Fitting an antibody to a Sedimenticola DUF3617 protein

A methionine in a proline-rich loop sits at the heart of this site on a DUF3617 family protein from Sedimenticola. The binder is an antibody Fv. All structures and effects here are computed, from comparisons of predicted interfaces, and none is measured.

Target sequence: MSVRYAMLASVLLFTMTPAAAEDMQISPGLWEVQITSKMPMLPQPTVKSMQHCFTTGQLSPDKIMENSSNCEFSDVQSSGSELNWKMSCTGHGGSMSGTGHFESAGTSMNGTLLMTMQMQGQQITMEHQWSGKRIGDCP

Starting antibody: VH: QVQLLESGAELARPGASVKLSCKASGYTFDQNYAQWVRQRPGQGLEWIGAININSGDTRYSQKFKGKATLTADTSSSTASMQLSSLASEDSAVYYCARTTPLHEYWGQGTSVTVSS VL: DIQMTQSPSSLSASLGGKVTITCKANQDLRKYVAWYQHKPGKGPRLLIYYASTLQSGISSRFSGSGSGRDYSFSISNLEPEDAATYYCLQADTTPWTFGGGTKLEIK

A model of the two together, with the target as the first chain:
């Protein structure tokens, strides 16, 4: 009875711990990425296209957000096909907060970054929409 | 302090063209747009189009493609709209707005009258 | 072009009251909605953008809300100078589109 409860307590401790969140999965390779950035008052978004080599299939917020060393990520929730997070970034004299939501279909990926900052006493929101598609092997 | 200097009222015959202008002073900004809106008598506001003052990139409402042509002179911070092939339906007050990430400044409007 | 259905087309209200105006789009606008005040002989005046963000210098008697396809605009504690025509604008996708307008009269 006591040994059975100790084993069940140990097993319950292992089985009651949440499964570790799995990183979102993509097919490694050369990807074409399009980022559309929009600010509420501006009539035209900006569009940037680039190619990026993903050498691993596991994505996390820090791998999506290049140059993110000044950012802290929280409330990270992920599965093989979905990634959500909150973020707080600090810059020279200011801060931003935001959220990310990404979905993967393996060889394609879409996502939204929503960033909020204060400028001149007014809150500004910037939206970045990501669209990515695997186009081949890395060079 | 931003000030918009709009071109004056226009009286035109059918088939003519007119060019409206909207000059801004008192600021410089990396992202700077001009927008054009009109109101016909007894009607609501209609969005015509927008131009990026710096790049010259334009967007038009489908209704105004071929009717309106937007241009910009970055050095003078002047946006212009040419209205071509004028008809009585083009009689309206035309508004210019200048838009940045934080602010939007509107002109008081330029009247265009197309006489029959 | 995205269609904006604004209602009502006209309103009459008493001083100190509250009014609400709605706009419905034929697609998700992702909160890219602005609200304008327009008076004869004057340029349009931006009141609210991004559905609920009050423009600098605008009274907090003006407010906006909504998401998806459905958006609302309200004026509280009505004053005589609130008599105007009000427009929603979708700013999600160019070409941008105004609603049909709501003429507000103050009794």
């Amino acid at each position: 009875m006591s040994v059975r409860y100790a084993m069940l307590a140990s097993v319950l401790l292992f089985t009651m711990t949440p499964a570790a969140a799995e990183d979102m999965q993509i097919s490694p390779g050369l990807w074409e990425v399009q980022i559309t950035s929009k600010m509420p008052m501006l009539p035209q978004p900006t569009v940037k296209s680039m190619q990026h080599c993903f050498t691993t299939g596991q994505l996390s917020p820090d791998k999506i957000m290049e140059n993110s060393s000044n950012c802290e990520f929280s409330d990270v929730q992920s599965s093989g096909s979905e990634l959500n997070w909150k973020m707080s970034c600090t810059g020279h004299g200011g801060s931003m907060s935001g959220t990310g939501h990404f979905e993967s279909a393996g060889t394609s990926m879409n996502g939204t970054l929503l960033m909020t900052m204060q400028m001149q006493g007014q809150q500004i929101t910037m939206e970045h929409q990501w669209s990515g598609k695997r186009i081949g092997d890395c060079p | 302090q931003v000030q918009l200097l709009e071109s004056g009222a226009e009286l035109a015959r059918p088939g003519a063209s007119v060019k409206l202008s909207c000059k801004a002073s008192g600021y410089t900004f990396d992202q700077n747009y001009a927008q054009w809106v009109r109101q016909r008598p007894g009607q609501g506001l209609e969005w015509i189009g927008a131009i990026n003052i710096n790049s010259g990139d334009t967007r038009y409402s489908q209704k105004f493609k071929g009717k309106a042509t937007l241009t910009a002179d970055t050095s003078s911070s002047t946006a212009s709209m040419q209205l071509s092939s004028l008809a009585s339906e083009d009689s309206a007050v035309y508004y210019c707005a200048r838009t940045t990430p934080l602010h939007e400044y509107w002109g008081q409007g330029t009247s265009v009258t197309v006489s029959s | 072009d995205i269609q904006m259905t604004q209602s009502p087309s006209s309103l009459s209200a008493s001083l100190g009251g509250k009014v609400t105006i709605t706009c419905k789009a034929n697609q998700d606008l992702r909160k890219y909605v602005a609200w304008y005040q327009h008076k004869p002989g004057k340029g349009p005046r931006l009141l609210i953008y991004y559905a609920s963000t009050l423009q600098s210098g605008i009274s907090s008697r003006f407010s906006g809300s909504g998401s998806g396809r459905d958006y609302s605009f309200s004026i509280s504690n009505l004053e005589p100078e609130d008599a105007a025509t009000y427009y929603c604008l979708q700013a999600d996708t160019t070409p941008w589109t105004f609603g049909g307008g709501t003429k507000l009269e103050i009794k």

Numbering is sequential along each chain and follows no antibody scheme. Both chains initially surround the target loop from Met39 to Gln44, and also reach target strand residues including Lys38, Gln122 and Glu127. Each variant is built on and compared with the template, the best design so far.

Q: Should heavy-chain Asp57 to Trp, Thr99 to Val and Leu102 to Tyr go into the affinity-maturation round?

A: No; together they are predicted to undermine binding severely. In the template, heavy-chain Thr99 rests on target Met41, heavy-chain Leu102 lies against target Met119 and Ile124, and heavy-chain Asp57 grazes target Gln44. The new rings may be too bulky, but the variant has no reliable pose to confirm this.

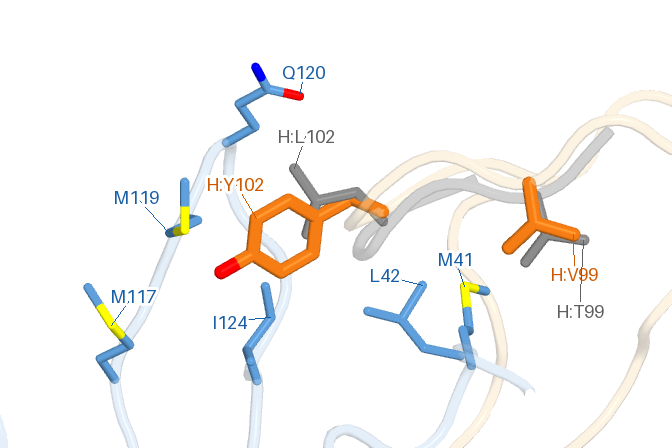
Heavy-chain Leu102 to Tyr and Thr99 to Val are laid onto the template's pose, with old side chains gray, new ones orange and target residues, including Met41, Met119 and Ile124, blue. Each close-up shows one of several predicted models, with close polar atoms joined by dashes; the text counts only contacts that most of the models share.

Q: Is it true that light-chain Tyr50 to Asn, Ala91 to Asp and Trp96 to Tyr would leave predicted binding unaffected?

A: No, it would drop sharply. The template's light-chain Tyr50 covers target Pro40 and Thr125, light-chain Trp96 covers target Leu42 and Pro43, and the backbone of light-chain Ala91 hydrogen-bonds to target Lys38. Shrinking both aromatics and adding a charge plausibly suits this hydrophobic loop poorly, though the variant cannot be placed with confidence.

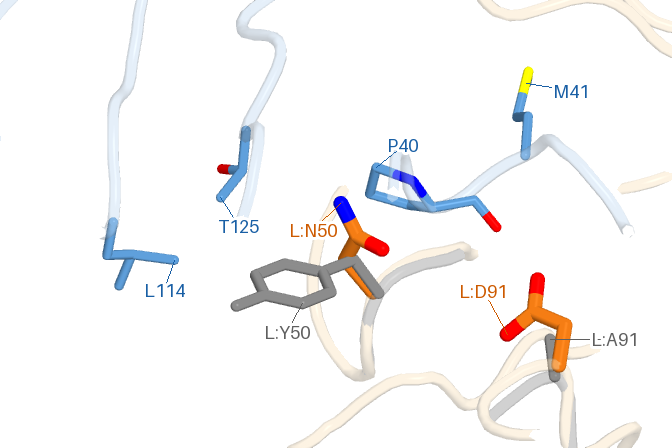
Light-chain Tyr50 to Asn and Ala91 to Asp are laid onto the template's pose near target Pro40, Met41 and Thr125.

Q: Do light-chain Gln55 to Met and Asp92 to Leu impair modelled binding?

A: No, they are predicted to improve it. Light-chain position 55 trades a hydrogen bond to target Gln122 for packing against target Met41, while the backbone of light-chain Ser56 picks up that glutamine. Light-chain position 92 keeps its backbone hydrogen bond to target Lys38. The nonpolar contact between methionines may explain the gain, but neither mutation is tested alone. Both enter the template.

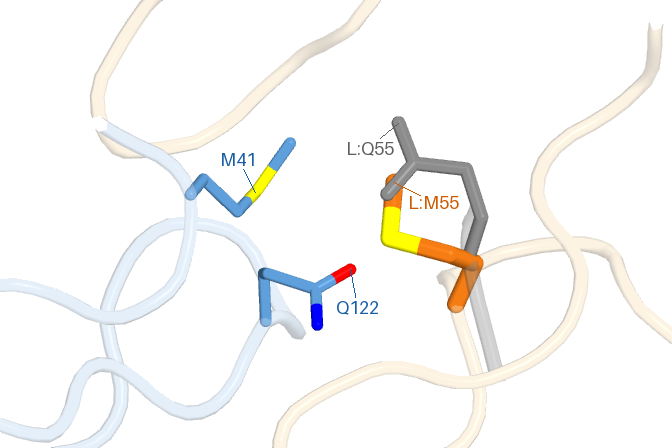
Light-chain Gln55 to Met is shown with target Met41 and Gln122.

Q: True or false: heavy-chain Thr100 to Gly and light-chain Tyr49 to Asp would cost the antibody some predicted binding.

A: True, and the computed loss is large. Light-chain Tyr49 lies on target Pro40 and Met41 and hydrogen-bonds to target Gln122 and the Gln123 backbone, whereas heavy-chain Thr100 only brushes the target loop. Aspartate is probably too short to do the tyrosine's work, and glycine may loosen its own loop. No dependable pose emerges to check either idea.

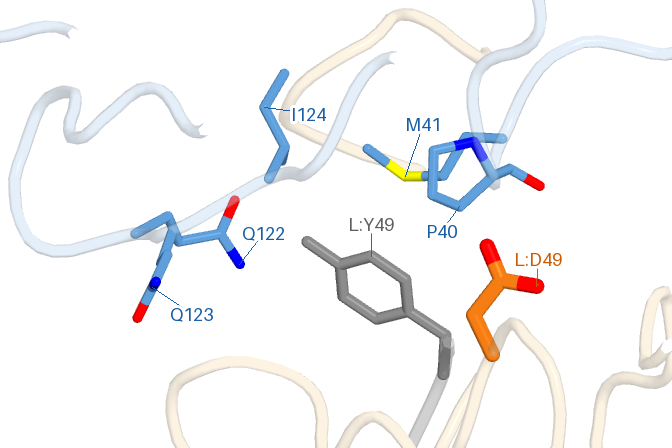
Light-chain Tyr49 to Asp is shown with target Pro40, Met41, Gln122 and Gln123.

Q: Can the variant with light-chain Tyr49 to Arg and Tyr50 to Glu out-bind the template in the predictions?

A: No, it falls far short. The arginine keeps target Met41 and the Gln123 backbone but loses target Pro40 and Gln122. The glutamate still touches target Pro40 and now hydrogen-bonds to target Thr125, perhaps a poor exchange for a ring's broad face. Heavy-chain Leu102 gains target Gln120, but light-chain Tyr32 stops packing against target Glu127 and light-chain Ser56 loses its bond to target Gln122.

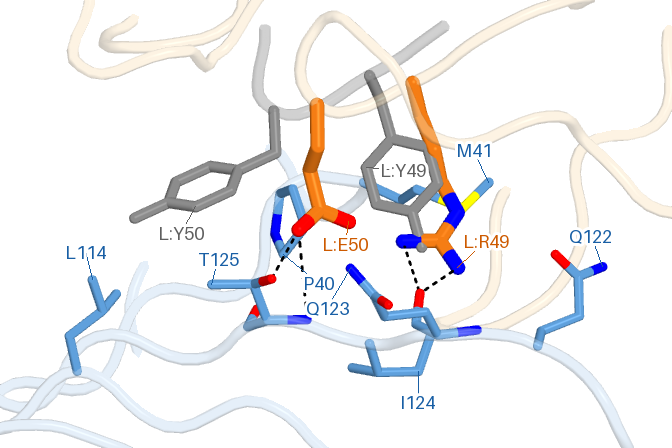
Light-chain Tyr49 to Arg and Tyr50 to Glu are shown with target Pro40, Met41, Gln123 and Thr125.

Q: Is heavy-chain Thr100 to Leu, with light-chain Tyr50 to Met and Leu54 to Phe, an upgrade over the template?

A: No, it is a steep predicted downgrade. Heavy-chain Thr100 and light-chain Leu54 hardly reach the target, so suspicion falls on removing the light-chain Tyr50 ring from target Pro40 and Thr125. Without a trustworthy pose, crowding by the enlarged side chains also remains possible.

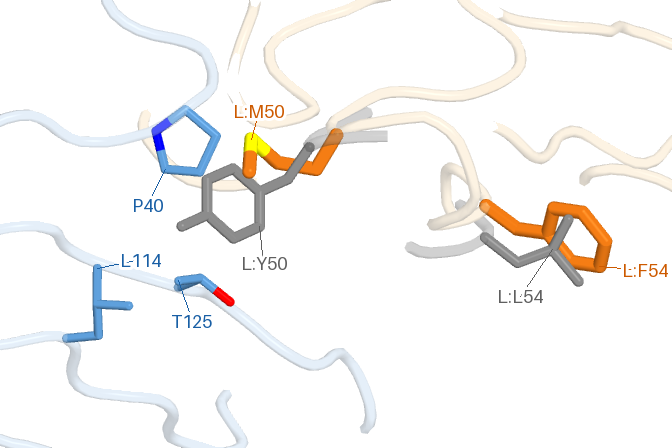
Light-chain Tyr50 to Met and Leu54 to Phe are shown with target Pro40, Leu114 and Thr125.

Q: Should heavy-chain Thr99 to Val and Leu102 to Phe, with light-chain Thr94 to Asn, go into affinity maturation?

A: Optional; predicted binding is about the same, and the template stays. The valine retains target Met41, and the phenylalanine retains target Met119 and Ile124 but not Gln122. Light-chain position 94 lets go of target Pro43, while heavy-chain Asp57 gains a backbone hydrogen bond to target Gln44. Both mutated heavy-chain positions appear to accept nonpolar replacements, matching their nonpolar partners.

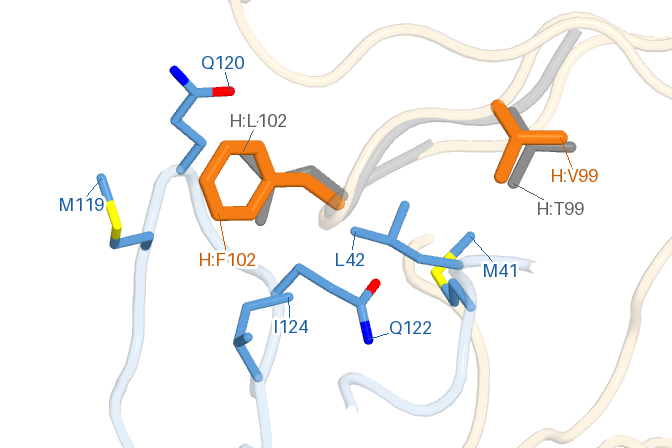
Heavy-chain Leu102 to Phe and Thr99 to Val are shown with target Met41, Met119 and Ile124.

Q: Is it true that heavy-chain Leu102 to His and light-chain Tyr32 to Leu would leave modelled binding unchanged?

A: No, it would fall steeply. Light-chain Tyr32 lies against target Lys38, Pro40 and Glu127, giving the last a hydrogen bond that a leucine side chain cannot. Histidine may also be too polar for target Met119 and Ile124. The variant's placement is uncertain, and either mutation could be responsible.

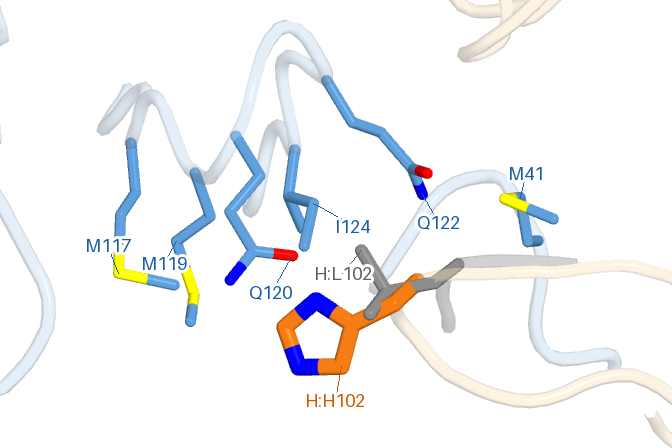
Heavy-chain Leu102 to His is shown with target Met119, Gln122 and Ile124.

Q: Do heavy-chain Tyr33 to Phe and Asp57 to Glu, with light-chain Ala91 to Thr, impair predicted binding?

A: No; it is left essentially intact, and the template is unchanged. The phenylalanine still covers target Leu42, Pro43 and Gln44, suggesting that the ring matters more than the hydroxyl here. The glutamate adds packing and a backbone hydrogen bond to target Gln44, while light-chain position 91 loses its backbone bond to target Lys38. These changes may cancel.

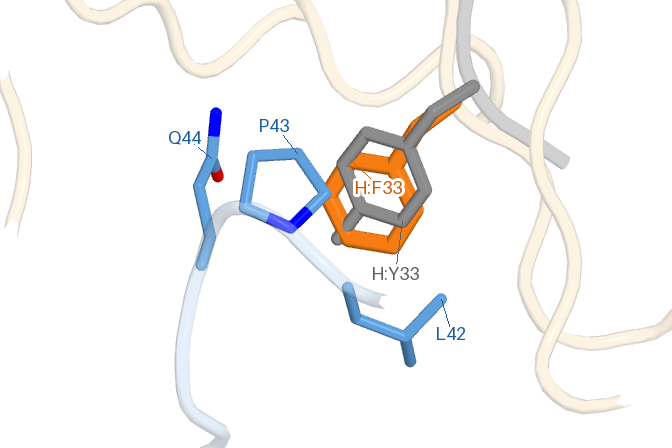
Heavy-chain Tyr33 to Phe is shown with target Leu42, Pro43 and Gln44.

Q: True or false: light-chain Arg30 to Lys and Tyr50 to Trp would cost some modelled binding.

A: True, binding is predicted to weaken. Lysine keeps the positive charge but loses the salt bridge to target Glu127, perhaps for lack of arginine's reach. Tryptophan adds target Leu114 to the tyrosine's contacts, yet light-chain Tyr49 and Leu92 lose their hydrogen bonds to target Gln122 and Lys38, respectively. Extra packing apparently does not repay the lost polar contacts.

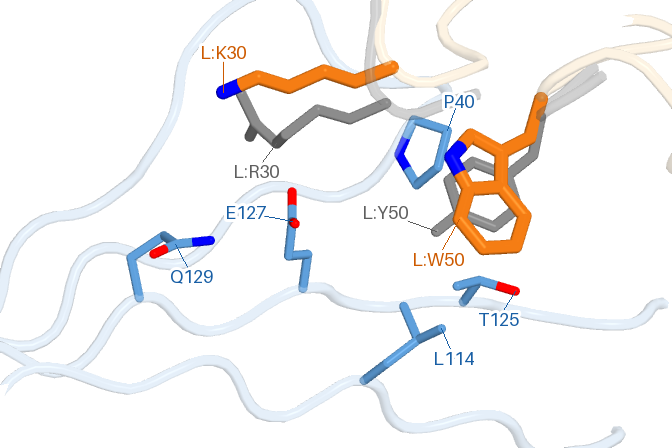
Light-chain Tyr50 to Trp and Arg30 to Lys are shown with target Pro40, Leu114, Thr125 and Glu127.

Q: Can heavy-chain Asp57 to Asn, with light-chain Tyr49 to Arg and Thr53 to Ser, beat the template's predicted binding?

A: Yes, it can, and all three join the template. The arginine keeps target Pro40, Met41 and Gln122, plausibly because its long stem packs while its tip hydrogen-bonds. Heavy-chain Asn57 and Tyr33 gain hydrogen bonds with target Gln44, as does the heavy-chain Leu102 backbone with target Gln122. Light-chain Ala34 replaces light-chain Met55 against target Met41. Together these gains seem to outweigh the bonds both light-chain mutations surrender at target Gln123 and the lost packing of light-chain Tyr32 against target Glu127.

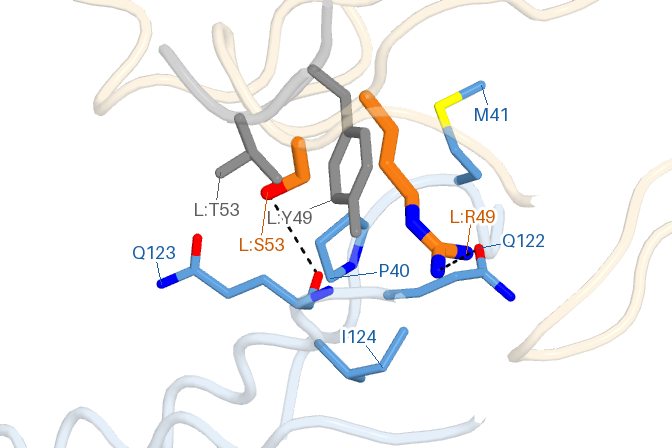
Light-chain Tyr49 to Arg and Thr53 to Ser are shown with target Pro40, Met41, Gln122 and Gln123.

Q: Is heavy-chain Ile53 to Val with light-chain Trp96 to Phe an upgrade over the template?

A: No, it is a major computed downgrade. The tryptophan spans target Met41, Leu42 and Pro43, whereas phenylalanine reaches only the proline. The antibody shifts, and heavy-chain Leu102 and light-chain Ser56 lose contacts with target Gln122. Heavy-chain position 53 has no consistent contact before or after, so the smaller ring is the likelier cause.

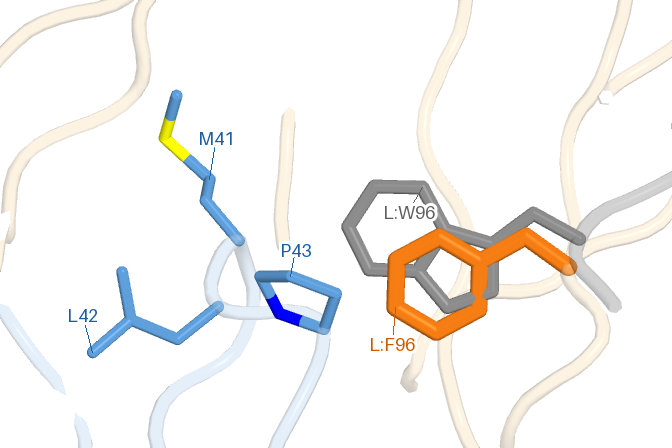
Light-chain Trp96 to Phe is shown with target Met41, Leu42 and Pro43.

Q: Should heavy-chain Asp30 to Glu, with light-chain Arg49 to Tyr and Leu92 to Asp, go into affinity maturation?

A: No; they are expected to undermine binding. The restored tyrosine regains the target Gln123 backbone, and light-chain Met55 returns to target Met41. However, light-chain Ala34 and Trp96 lose that methionine, and heavy-chain Tyr33 loses its bond to target Gln44, suggesting a poorer fit around the loop. Contacts say little about the other mutations: heavy-chain position 30 stays off the target, and light-chain position 92 keeps its backbone bond.

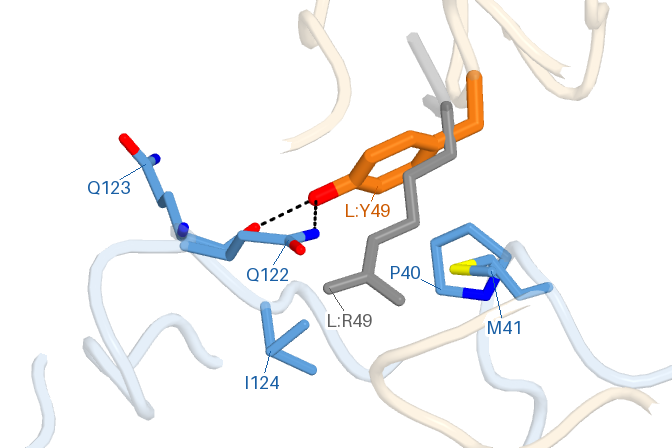
Light-chain Arg49 to Tyr is shown with target Pro40, Met41, Gln122 and Gln123.

Q: Is it true that heavy-chain Ser55 to Thr and light-chain Trp96 to Phe would leave computed binding unaffected?

A: No, it would drop a long way. The variant finds no convincing pose. Since heavy-chain Ser55 makes no lasting contact in the template, reduced cover of target Met41, Leu42 and Pro43 is again the probable reason.

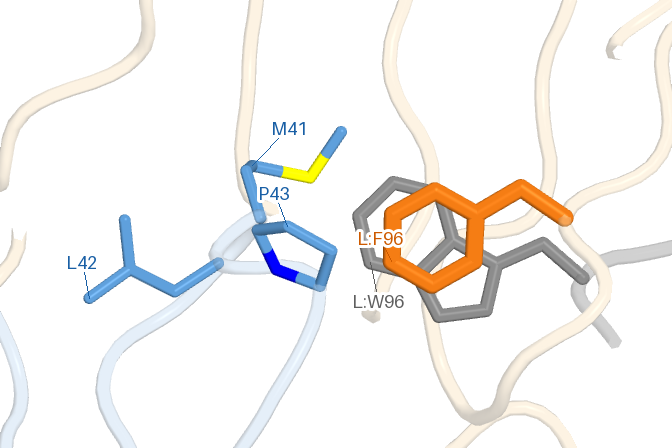
Light-chain Trp96 to Phe is drawn beside target Met41, Leu42 and Pro43.

Q: Does heavy-chain Tyr33 to Phe, with light-chain Arg49 to Tyr and Trp96 to Tyr, impair predicted binding?

A: Yes, severely. Light-chain Tyr96 touches target Pro43 and hydrogen-bonds to the target Leu42 backbone, but no longer packs against target Met41 or Leu42. Heavy-chain Phe33 lacks the hydroxyl for the bond to target Gln44. Light-chain Tyr49 regains target Gln123, and light-chain Met55 takes over from light-chain Ala34 at target Met41. Every variant replacing the tryptophan fares badly, which implicates that loss without isolating it.

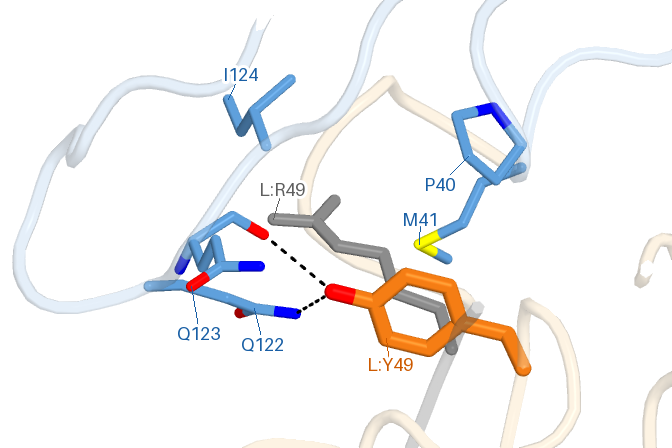
Light-chain Arg49 to Tyr is drawn beside target Pro40, Met41, Gln122 and Gln123.

The best design carries heavy-chain Asp57 to Asn and light-chain Tyr49 to Arg, Thr53 to Ser, Gln55 to Met and Asp92 to Leu. It is predicted to be far better than the start, with moderate confidence in its interface.

Final antibody: VH: QVQLLESGAELARPGASVKLSCKASGYTFDQNYAQWVRQRPGQGLEWIGAININSGNTRYSQKFKGKATLTADTSSSTASMQLSSLASEDSAVYYCARTTPLHEYWGQGTSVTVSS VL: DIQMTQSPSSLSASLGGKVTITCKANQDLRKYVAWYQHKPGKGPRLLIRYASSLMSGISSRFSGSGSGRDYSFSISNLEPEDAATYYCLQALTTPWTFGGGTKLEIK

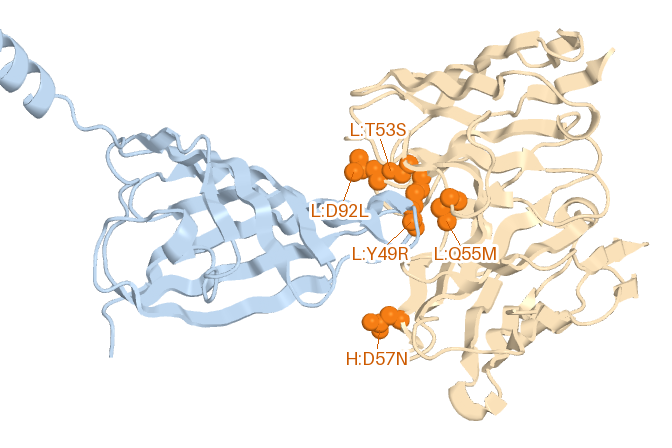
The whole final complex shows the target in pale blue and the antibody in pale orange, with side chains that differ from the start as orange spheres.

The predictions favor aromatic cover of the target loop: light-chain Trp96 over target Met41 to Pro43, light-chain Tyr32 and Tyr50 at target Pro40, and a ring at heavy-chain position 33. Heavy-chain position 99 accepts threonine or valine against target Met41, and heavy-chain position 102 accepts leucine or phenylalanine against target Met119 and Ile124.

Around this core, they favor light-chain Arg30 for target Glu127 and a long side chain that both packs and hydrogen-bonds at light-chain position 49. Arginine there does well in company with heavy-chain Asn57 and light-chain Ser53, while nonpolar light-chain Met55 and Leu92 are favored as a pair. Because all mutations come in groups, the warnings are inferences too: avoid shrinking light-chain Trp96, replacing light-chain Arg30, Tyr32 or Tyr50, putting aspartate at light-chain position 49, or placing a polar ring at heavy-chain position 102.